# Editing a nanobody against a PIN domain protein from Thermoprotei

The target was a PIN domain-containing protein from Thermoprotei, possibly one domain of a longer chain: MRRTSCKVLLDTSTLMLIYDGVDPIELIDDAMEAKCEYLVPEPVIDELIRLSTQGLGFKSKAARLALKYLSGKVSVISLKGKKFKTADDFIKEYVKLNPDVIVATLDEDLKNYLKKLGIRIITWWFSKRKFIEI

The starting binder was a nanobody (VHH): QVQLVESGGGSVQAGGSLRLSCAASGSNFFIIVMGWYRQAPGKQRELVAAIDVFGRTNYADFVKGRFTISRDNAKNTVYLQMNSLKPEDTAVYYCKAFASPLDDLGDPDEYWGQGTQVTVSS

Structure prediction before any mutation:
């Protein structure tokens, strides 16, 4: 078992980049200069499955690509005894209990919340097509 | 195309157990969710249990902990262990898979098995 020097939590916004040909695990490993452990919140998986069943939009296709991509590559995490309406609410609670996790997200409101807590954040730099810690 | 073959149905007395199996075969598909539905005569088909690609499970309320769904990834097979069976569980049990073609251009679809009869006598 590899020692976990970095644990990276992926949200839906990061996973949607797969539709644009981005390999988020590989490119985050590149940015971190390490092989990280990848975690996906249970509500993110729920959302991807829900989107995948809607048939026709780009979001549905992106969700199906993300599910295929994630299979066998990530750990799905939950908070026992709690259900969350949104993935953001899950993430906000999770980081309080696990402050060493790095959150990969493109969501500006989530970034602002996490900065206030001192949580490490990695995000997508569109013009350079790479991940960067902010 | 995905083809689903159910097995393990039969007759049992109330309180007994049965284990249903559903083997998925075919090429070039990614199975997102598999599960079991049942239909008694004159009733609507209803969800019993489902399991997703990450192993997460969902059960109908009437199951009340009596049934367990599981998946053997190496065999593309799902199982339904049915314990403490009641006469009300008598129905045809159908396997369902929701699958997407491995190529990104195909639309996902639902696939159904032919069904296996479960009969629970008092």

The site was largely helical. Target Ile45, Ile49, Leu67, Leu70 and the strand residue Val76 offered hydrophobic surface, accompanied by acidic Glu42 and Asp46, polar Ser52 and Thr53, and basic Lys61, Arg64 and Lys68. All three of the nanobody's complementarity-determining regions (CDRs) made contact with the site.

Residues are numbered sequentially along each chain, without an antibody numbering scheme. Every structure and binding outcome described here was computed, and none was measured. Each round edited the working design, meaning the best design up to that point, and was compared with it.

## Round 1: I32Y

The CDR1 edit I32Y made predicted binding much weaker. Binder Ile32 had rested against target Arg64, whereas the tyrosine variant could not be placed reliably on the target. A longer, rigid ring with a polar tip may have been too much for a space that suited a compact aliphatic side chain. Ile32 was retained.

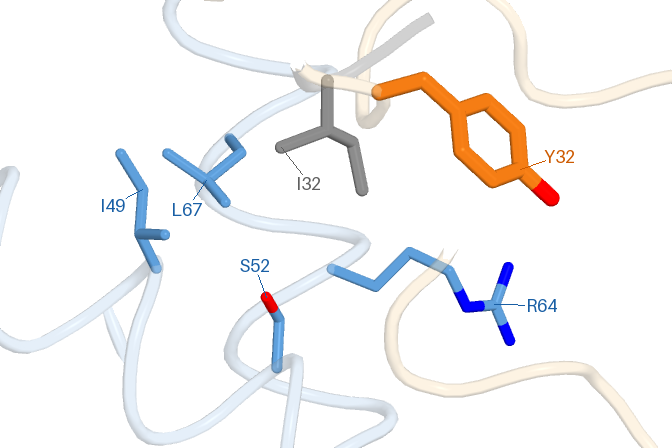
I32Y is shown near target Ile49, Ser52, Arg64 and Leu67, with the old side chain in gray, the new one in orange and target residues in blue. These views use one predicted model apiece and draw its polar contacts as dashes; the text follows the consensus of the predictions, so the two can differ.

## Round 2: I32K and R56F

With I32K in CDR1 and R56F in CDR2, the predicted effect was strongly negative. Binder Arg56 had formed salt bridges with target Glu42 and Asp46 while packing against Glu42 and Ile45. Phenylalanine could not supply that charge pairing, and lysine at position 32 would have brought a positive charge close to target Arg64. No dependable complex emerged, and either edit could have been responsible. Both were discarded.

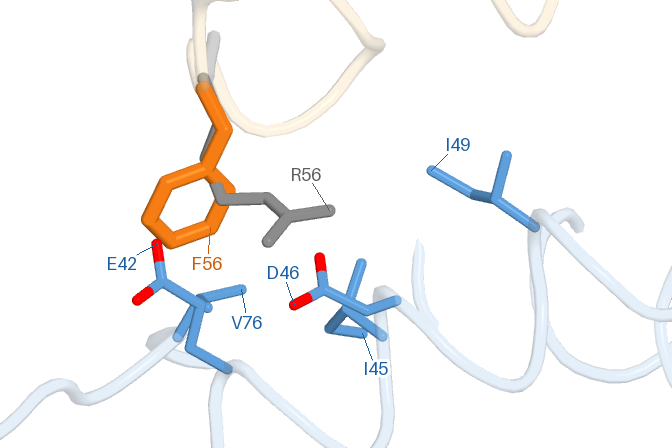
R56F is shown with the variant laid onto the earlier design's pose, near target Glu42, Ile45, Asp46, Ile49 and Val76.

## Round 3: R56P

R56P alone was predicted to be highly deleterious. The binding mode became uncertain, and the edit was dropped. Proline has neither the reach nor the charge to engage target Glu42 and Asp46, and it may also have distorted the CDR2 backbone. The loss of the salt bridges, shared with the phenylalanine variant, was a plausible common cause.

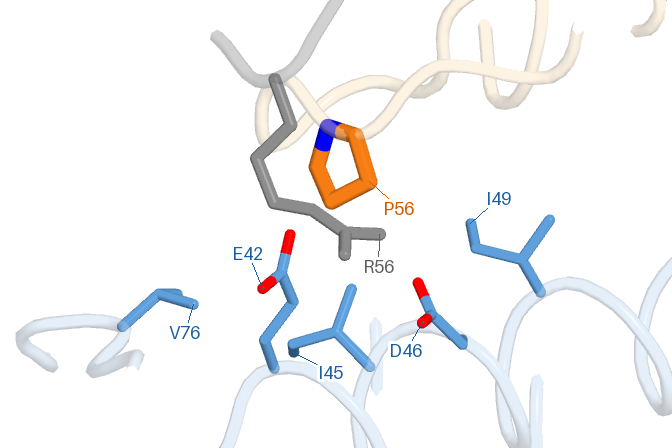
R56P is shown beside target Glu42, Ile45, Asp46, Ile49 and Val76.

## Round 4: G106D and E110D

The CDR3 pair G106D and E110D was predicted to be neutral. Binder Gly106 had only grazed target Arg64, and Asp106 made a backbone hydrogen bond to it. Position 110 had no persistent contact as either glutamate or the shorter aspartate. The added bond brought no evident net benefit, so the working design stood.

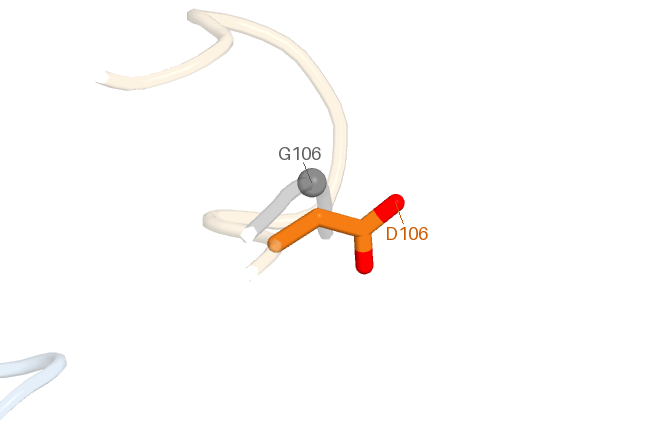
G106D is shown with no target residue close enough to be drawn.

## Round 5: F54L and P108A

Combining F54L in CDR2 with P108A in CDR3 left predicted binding about the same. Binder Phe54 had lain against target Ile45, Leu67, Leu70 and Val76. Leucine, smaller but still hydrophobic, kept this packing except at Leu67, while Ala108 touched target Arg64 as proline had.

Other contacts rearranged. Binder Phe30 exchanged target Leu67 and Ser71 for Arg64, binder Val53 reached Leu67, binder Ser100 formed a hydrogen bond to Arg64, and binder Phe98 lost target Ser52. The pair was not adopted.

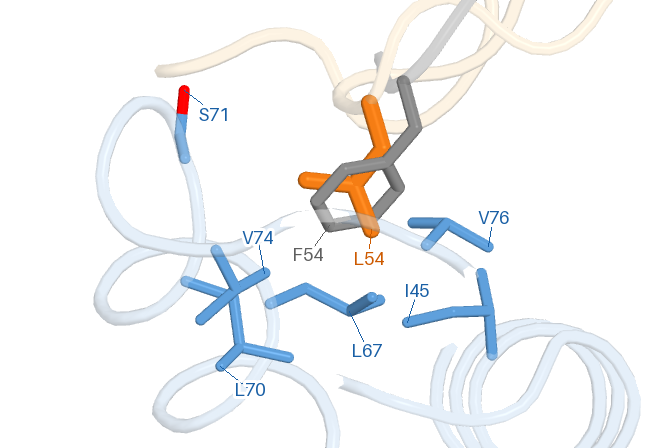
F54L is shown among target Ile45, Leu67, Leu70, Ser71, Val74 and Val76.

## Round 6: F54Y and S100T

When F54Y was paired with the CDR3 edit S100T, the modelled interface deteriorated sharply. No reliable binding mode remained. Tyrosine would have pushed a hydroxyl into the hydrophobic patch occupied by binder Phe54, where burying it could be costly. Threonine added a branch at binder Ser100, which had only brushed target Arg64. Their effects could not be separated, and neither was kept.

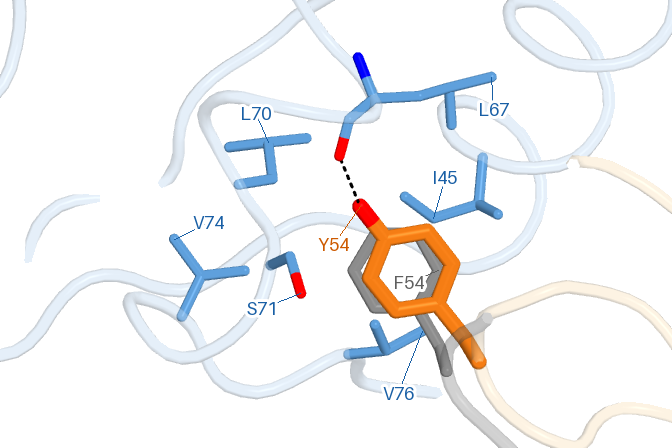
F54Y is shown among target Ile45, Leu67, Leu70, Ser71, Val74 and Val76.

## Round 7: P108A

On its own, P108A made predicted binding stronger. Both proline and alanine packed against target Arg64, so the contacts did not explain the gain. Removing the proline ring may have let CDR3 settle more comfortably. The result also suggested that F54L had offset this benefit in round 5, making phenylalanine the better fit to the hydrophobic patch. Ala108 entered the working design.

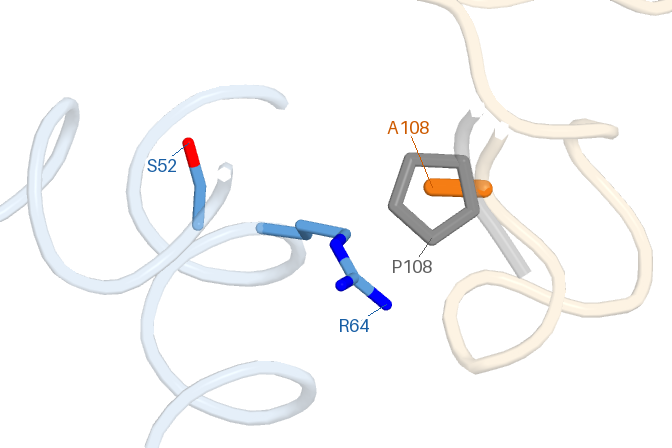
P108A is shown near target Ser52 and Arg64.

## Round 8: S100R and A108L

Together, S100R and A108L were expected to hurt binding severely. Both edits enlarged binder side chains next to target Arg64, which Ser100 had touched lightly and Ala108 had packed against. Charge repulsion from the new arginine, crowding by the leucine, or both could explain why the variant had no well-defined placement. The pair was set aside.

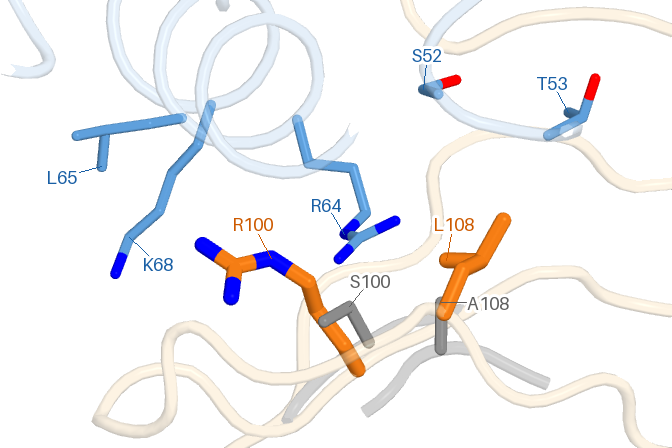
S100R and A108L are shown with target Ser52, Thr53, Arg64, Leu65 and Lys68.

## Round 9: S100V

The single edit S100V had a negative predicted effect. Valine turned the serine's marginal contact with target Arg64 into packing, but the nanobody shifted on the target. Binder Ile32 moved from Arg64 to target Ile49, binder Asp52 lost Ile49, and binder Gly106 gained a backbone hydrogen bond to Arg64. In this loop context, the local gain apparently did not pay for the rearrangement, and Ser100 stayed.

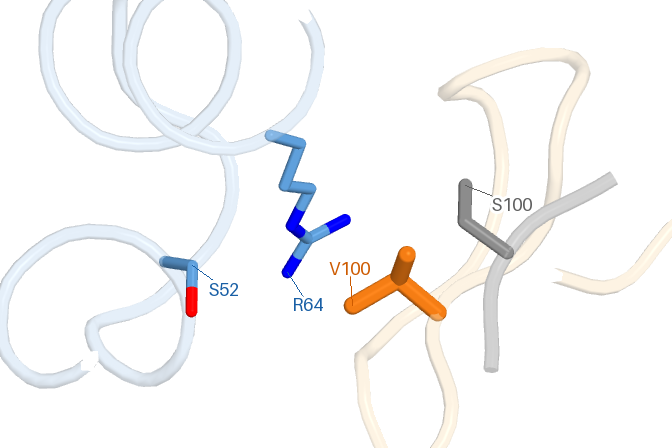
S100V is shown near target Ser52 and Arg64.

## Round 10: F54Q and F98W

Predicted binding was far weaker with F54Q and the CDR3 edit F98W. Glutamine offered a polar amide to the hydrophobic patch that binder Phe54 had covered. Tryptophan demanded more room where binder Phe98 had lain against target Ser52 and Thr53 on a helix. Either mismatch could have accounted for the absence of a convincing complex, and both phenylalanines were retained.

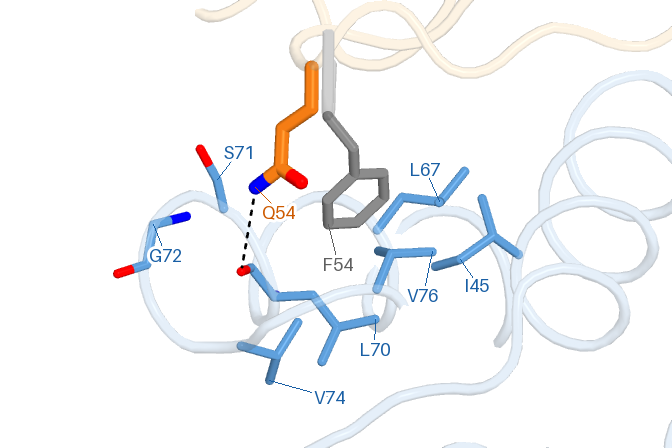
F54Q is shown among target Ile45, Leu67, Leu70, Ser71, Gly72, Val74 and Val76.

## Round 11: G106D and E110D

Applied to the design carrying Ala108, G106D and E110D left the modelled interface about as favorable as before. Where binder Gly106 had skimmed target Arg64, aspartate now packed against target Lys61 and formed salt bridges with Lys61 and Arg64. Position 110 still had no lasting contact. The charges were complementary, but the cost of desolvating them or of losing glycine's flexibility may have cancelled the benefit. The edits were not carried forward.

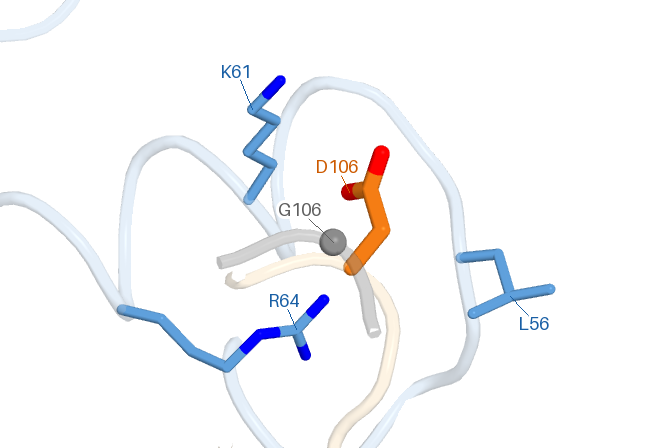
G106D is shown near target Leu56, Lys61 and Arg64.

## Round 12: V53S

V53S, in CDR2, was predicted to be deleterious. Binder Val53 had made only a glancing contact with target Ser71, and serine made no stable contact. So small a change at the interface hardly explained the outcome, although the branched, hydrophobic valine may have helped to hold the neighboring binder Phe54 in place. Valine was kept.

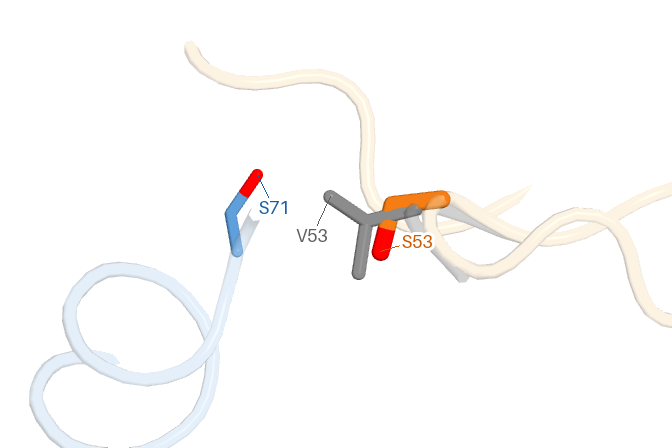
V53S is shown beside target Ser71.

## Round 13: S100V and P101D

With S100V and the adjacent CDR3 edit P101D, the modelled interface improved greatly. Binder Val100 packed against target Arg64, which serine had scarcely reached, and binder Ile32 again moved from Arg64 to target Ile49. This time binder Leu105 also gained packing against target Tyr19 and Lys61, and binder Asp52 kept its contact with Ile49.

Position 101 had no sustained target contact as either proline or aspartate. Yet P101D was the only difference from round 9, so it was decisive when valine was present. Replacing proline perhaps freed the loop to seat both Val100 and Leu105, and a negative charge may have suited the basic surface nearby. P101D was not tested alone, and the two edits joined the working design together.

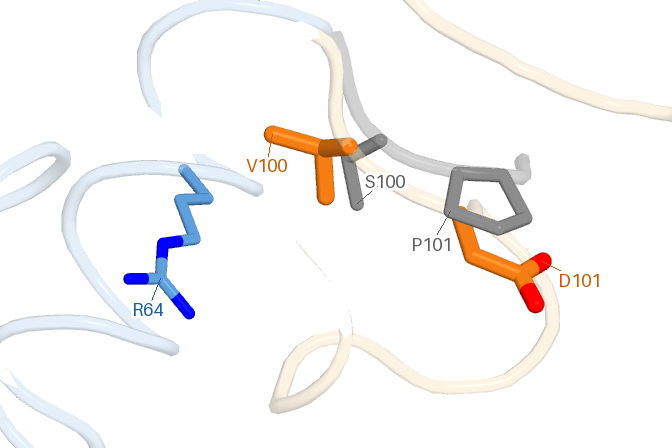
S100V and P101D are shown with target Arg64.

## Round 14: F30L

The CDR1 edit F30L weakened predicted binding. Binder Phe30 had spanned target Leu67, Lys68 and Ser71, whereas leucine reached only Lys68. Further away, binder Phe98 lost target Ser52 and binder Leu105 lost target Tyr19. The broad aromatic ring therefore seemed to steady the whole interface as well as cover its own patch, and it was retained.

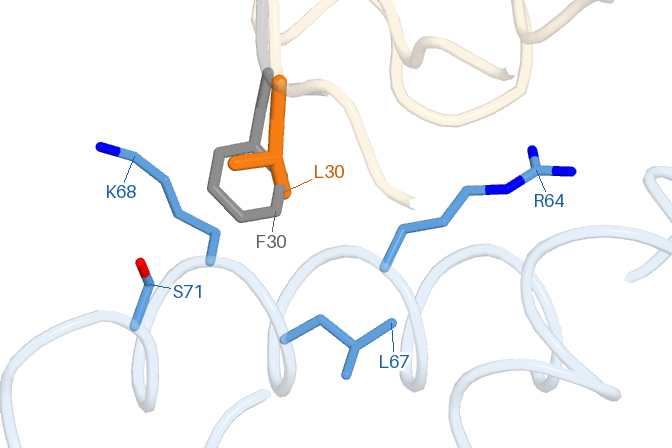
F30L is shown near target Arg64, Leu67, Lys68 and Ser71.

## Round 15: F54V and A108E

For F54V combined with A108E, the predicted effect was markedly negative. The variant lacked a credible binding mode. Valine was probably too short to bridge target Ile45, Leu67, Leu70 and Val76 as binder Phe54 had. Glutamate might have paired with target Arg64, but it was also much larger than the alanine that had packed there. Neither edit could be blamed individually, and both were dropped.

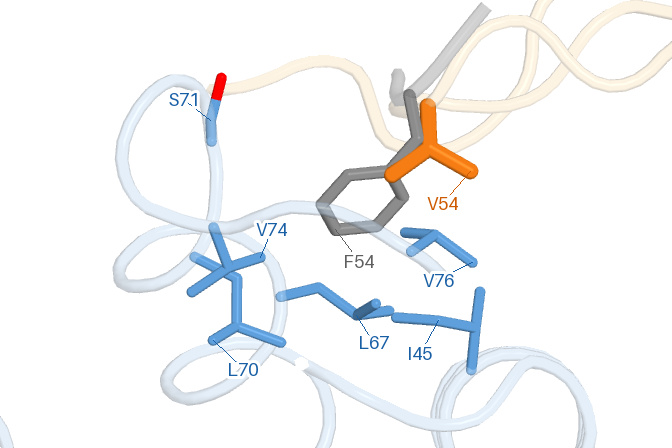
F54V is shown among target Ile45, Leu67, Leu70, Ser71, Val74 and Val76.

## Round 16: G106D and D107A

G106D with the neighboring D107A made no appreciable difference to predicted binding. Binder Gly106 had lightly touched target Leu56, Lys61 and Arg64, and Asp106 packed against Lys61 and formed a salt bridge with it. Position 107 had no regular contact before or after. The pair effectively moved a negative charge one place along CDR3, and again a new salt bridge came without a net gain. The working design was unchanged.

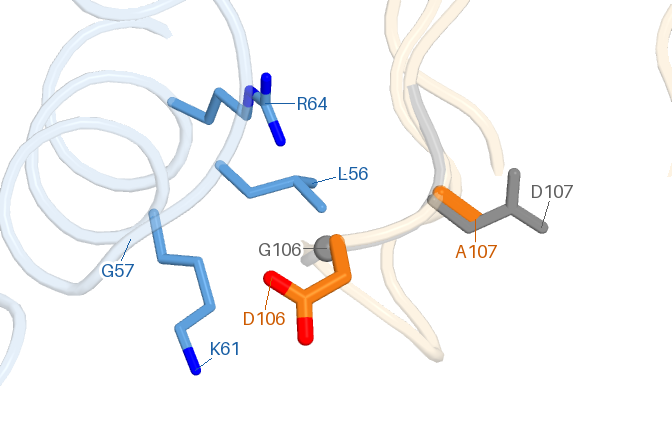
G106D and D107A are shown near target Leu56, Gly57, Lys61 and Arg64.

## Round 17: N58K and E110D

The CDR2 edit N58K, together with E110D, was predicted to be beneficial. Neither binder position had a consistent target contact before or after, so direct interactions did not account for the improvement. Lysine might have added longer-range attraction to target Glu42 and Asp46. E110D had previously appeared only in neutral pairs, which hinted at a role for N58K, but no variant isolated it. Both edits were kept.

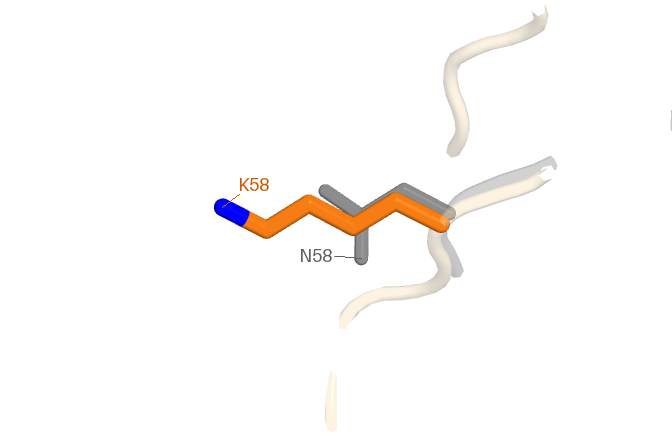
N58K is shown with no target residue close enough to be drawn.

## The final design

The best design overall came from round 17 and carried N58K, S100V, P101D, P108A and E110D. Its predicted binding was much stronger than that of the starting nanobody, and its interface was modelled with confidence.

Its sequence was: QVQLVESGGGSVQAGGSLRLSCAASGSNFFIIVMGWYRQAPGKQRELVAAIDVFGRTKYADFVKGRFTISRDNAKNTVYLQMNSLKPEDTAVYYCKAFAVDLDDLGDADDYWGQGTQVTVSS

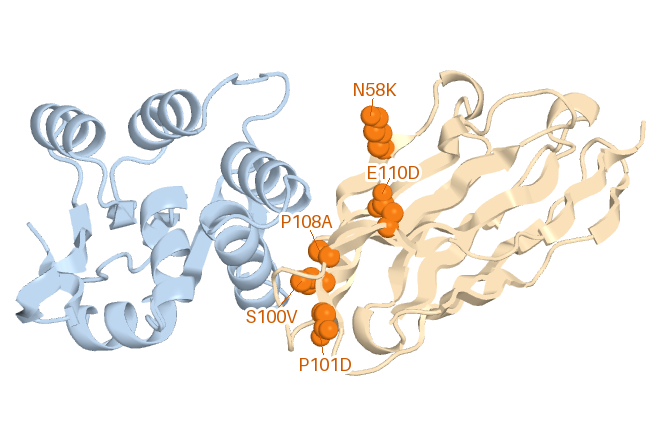
The whole final complex is shown with the target in pale blue, the binder in pale orange and the side chains that differ from the start as orange spheres.

## What the target wants from a binder

The predictions favored preserving the CDR1 and CDR2 anchors. Binder Phe54 supplied a nonpolar ring for target Ile45, Leu67, Leu70 and Val76, and binder Phe30 another for Leu67, Lys68 and Ser71. Binder Arg56 provided a long, positive side chain for target Glu42 and Asp46. Compact hydrophobic residues suited binder positions 32 and 53, with Ile32 finally resting on target Leu67. Binder Asp52 against target Ile49 and binder Phe98 against target Ser52 and Thr53 completed this part of the interface, though neither was varied alone.

In CDR3, the predictions favored nonpolar packing against the basic side chains. Binder Ala108 and Val100 lay against target Arg64, with valine favored only alongside Asp101, and binder Leu102 against target Lys68. Binder Leu105 covered target Tyr19, Lys61 and Leu65 and made a backbone hydrogen bond to Arg64. Lys58 and Asp110 were favored as a pair despite lacking steady contacts.

The predictions argued against tyrosine at binder position 32, proline at 56, leucine at 30 and serine at 53. With less certainty, because the edits came in pairs, they also disfavored smaller or more polar residues at 54 and bulky ones at 100 and 108. Salt bridges from position 106 brought no predicted advantage in any combination tried.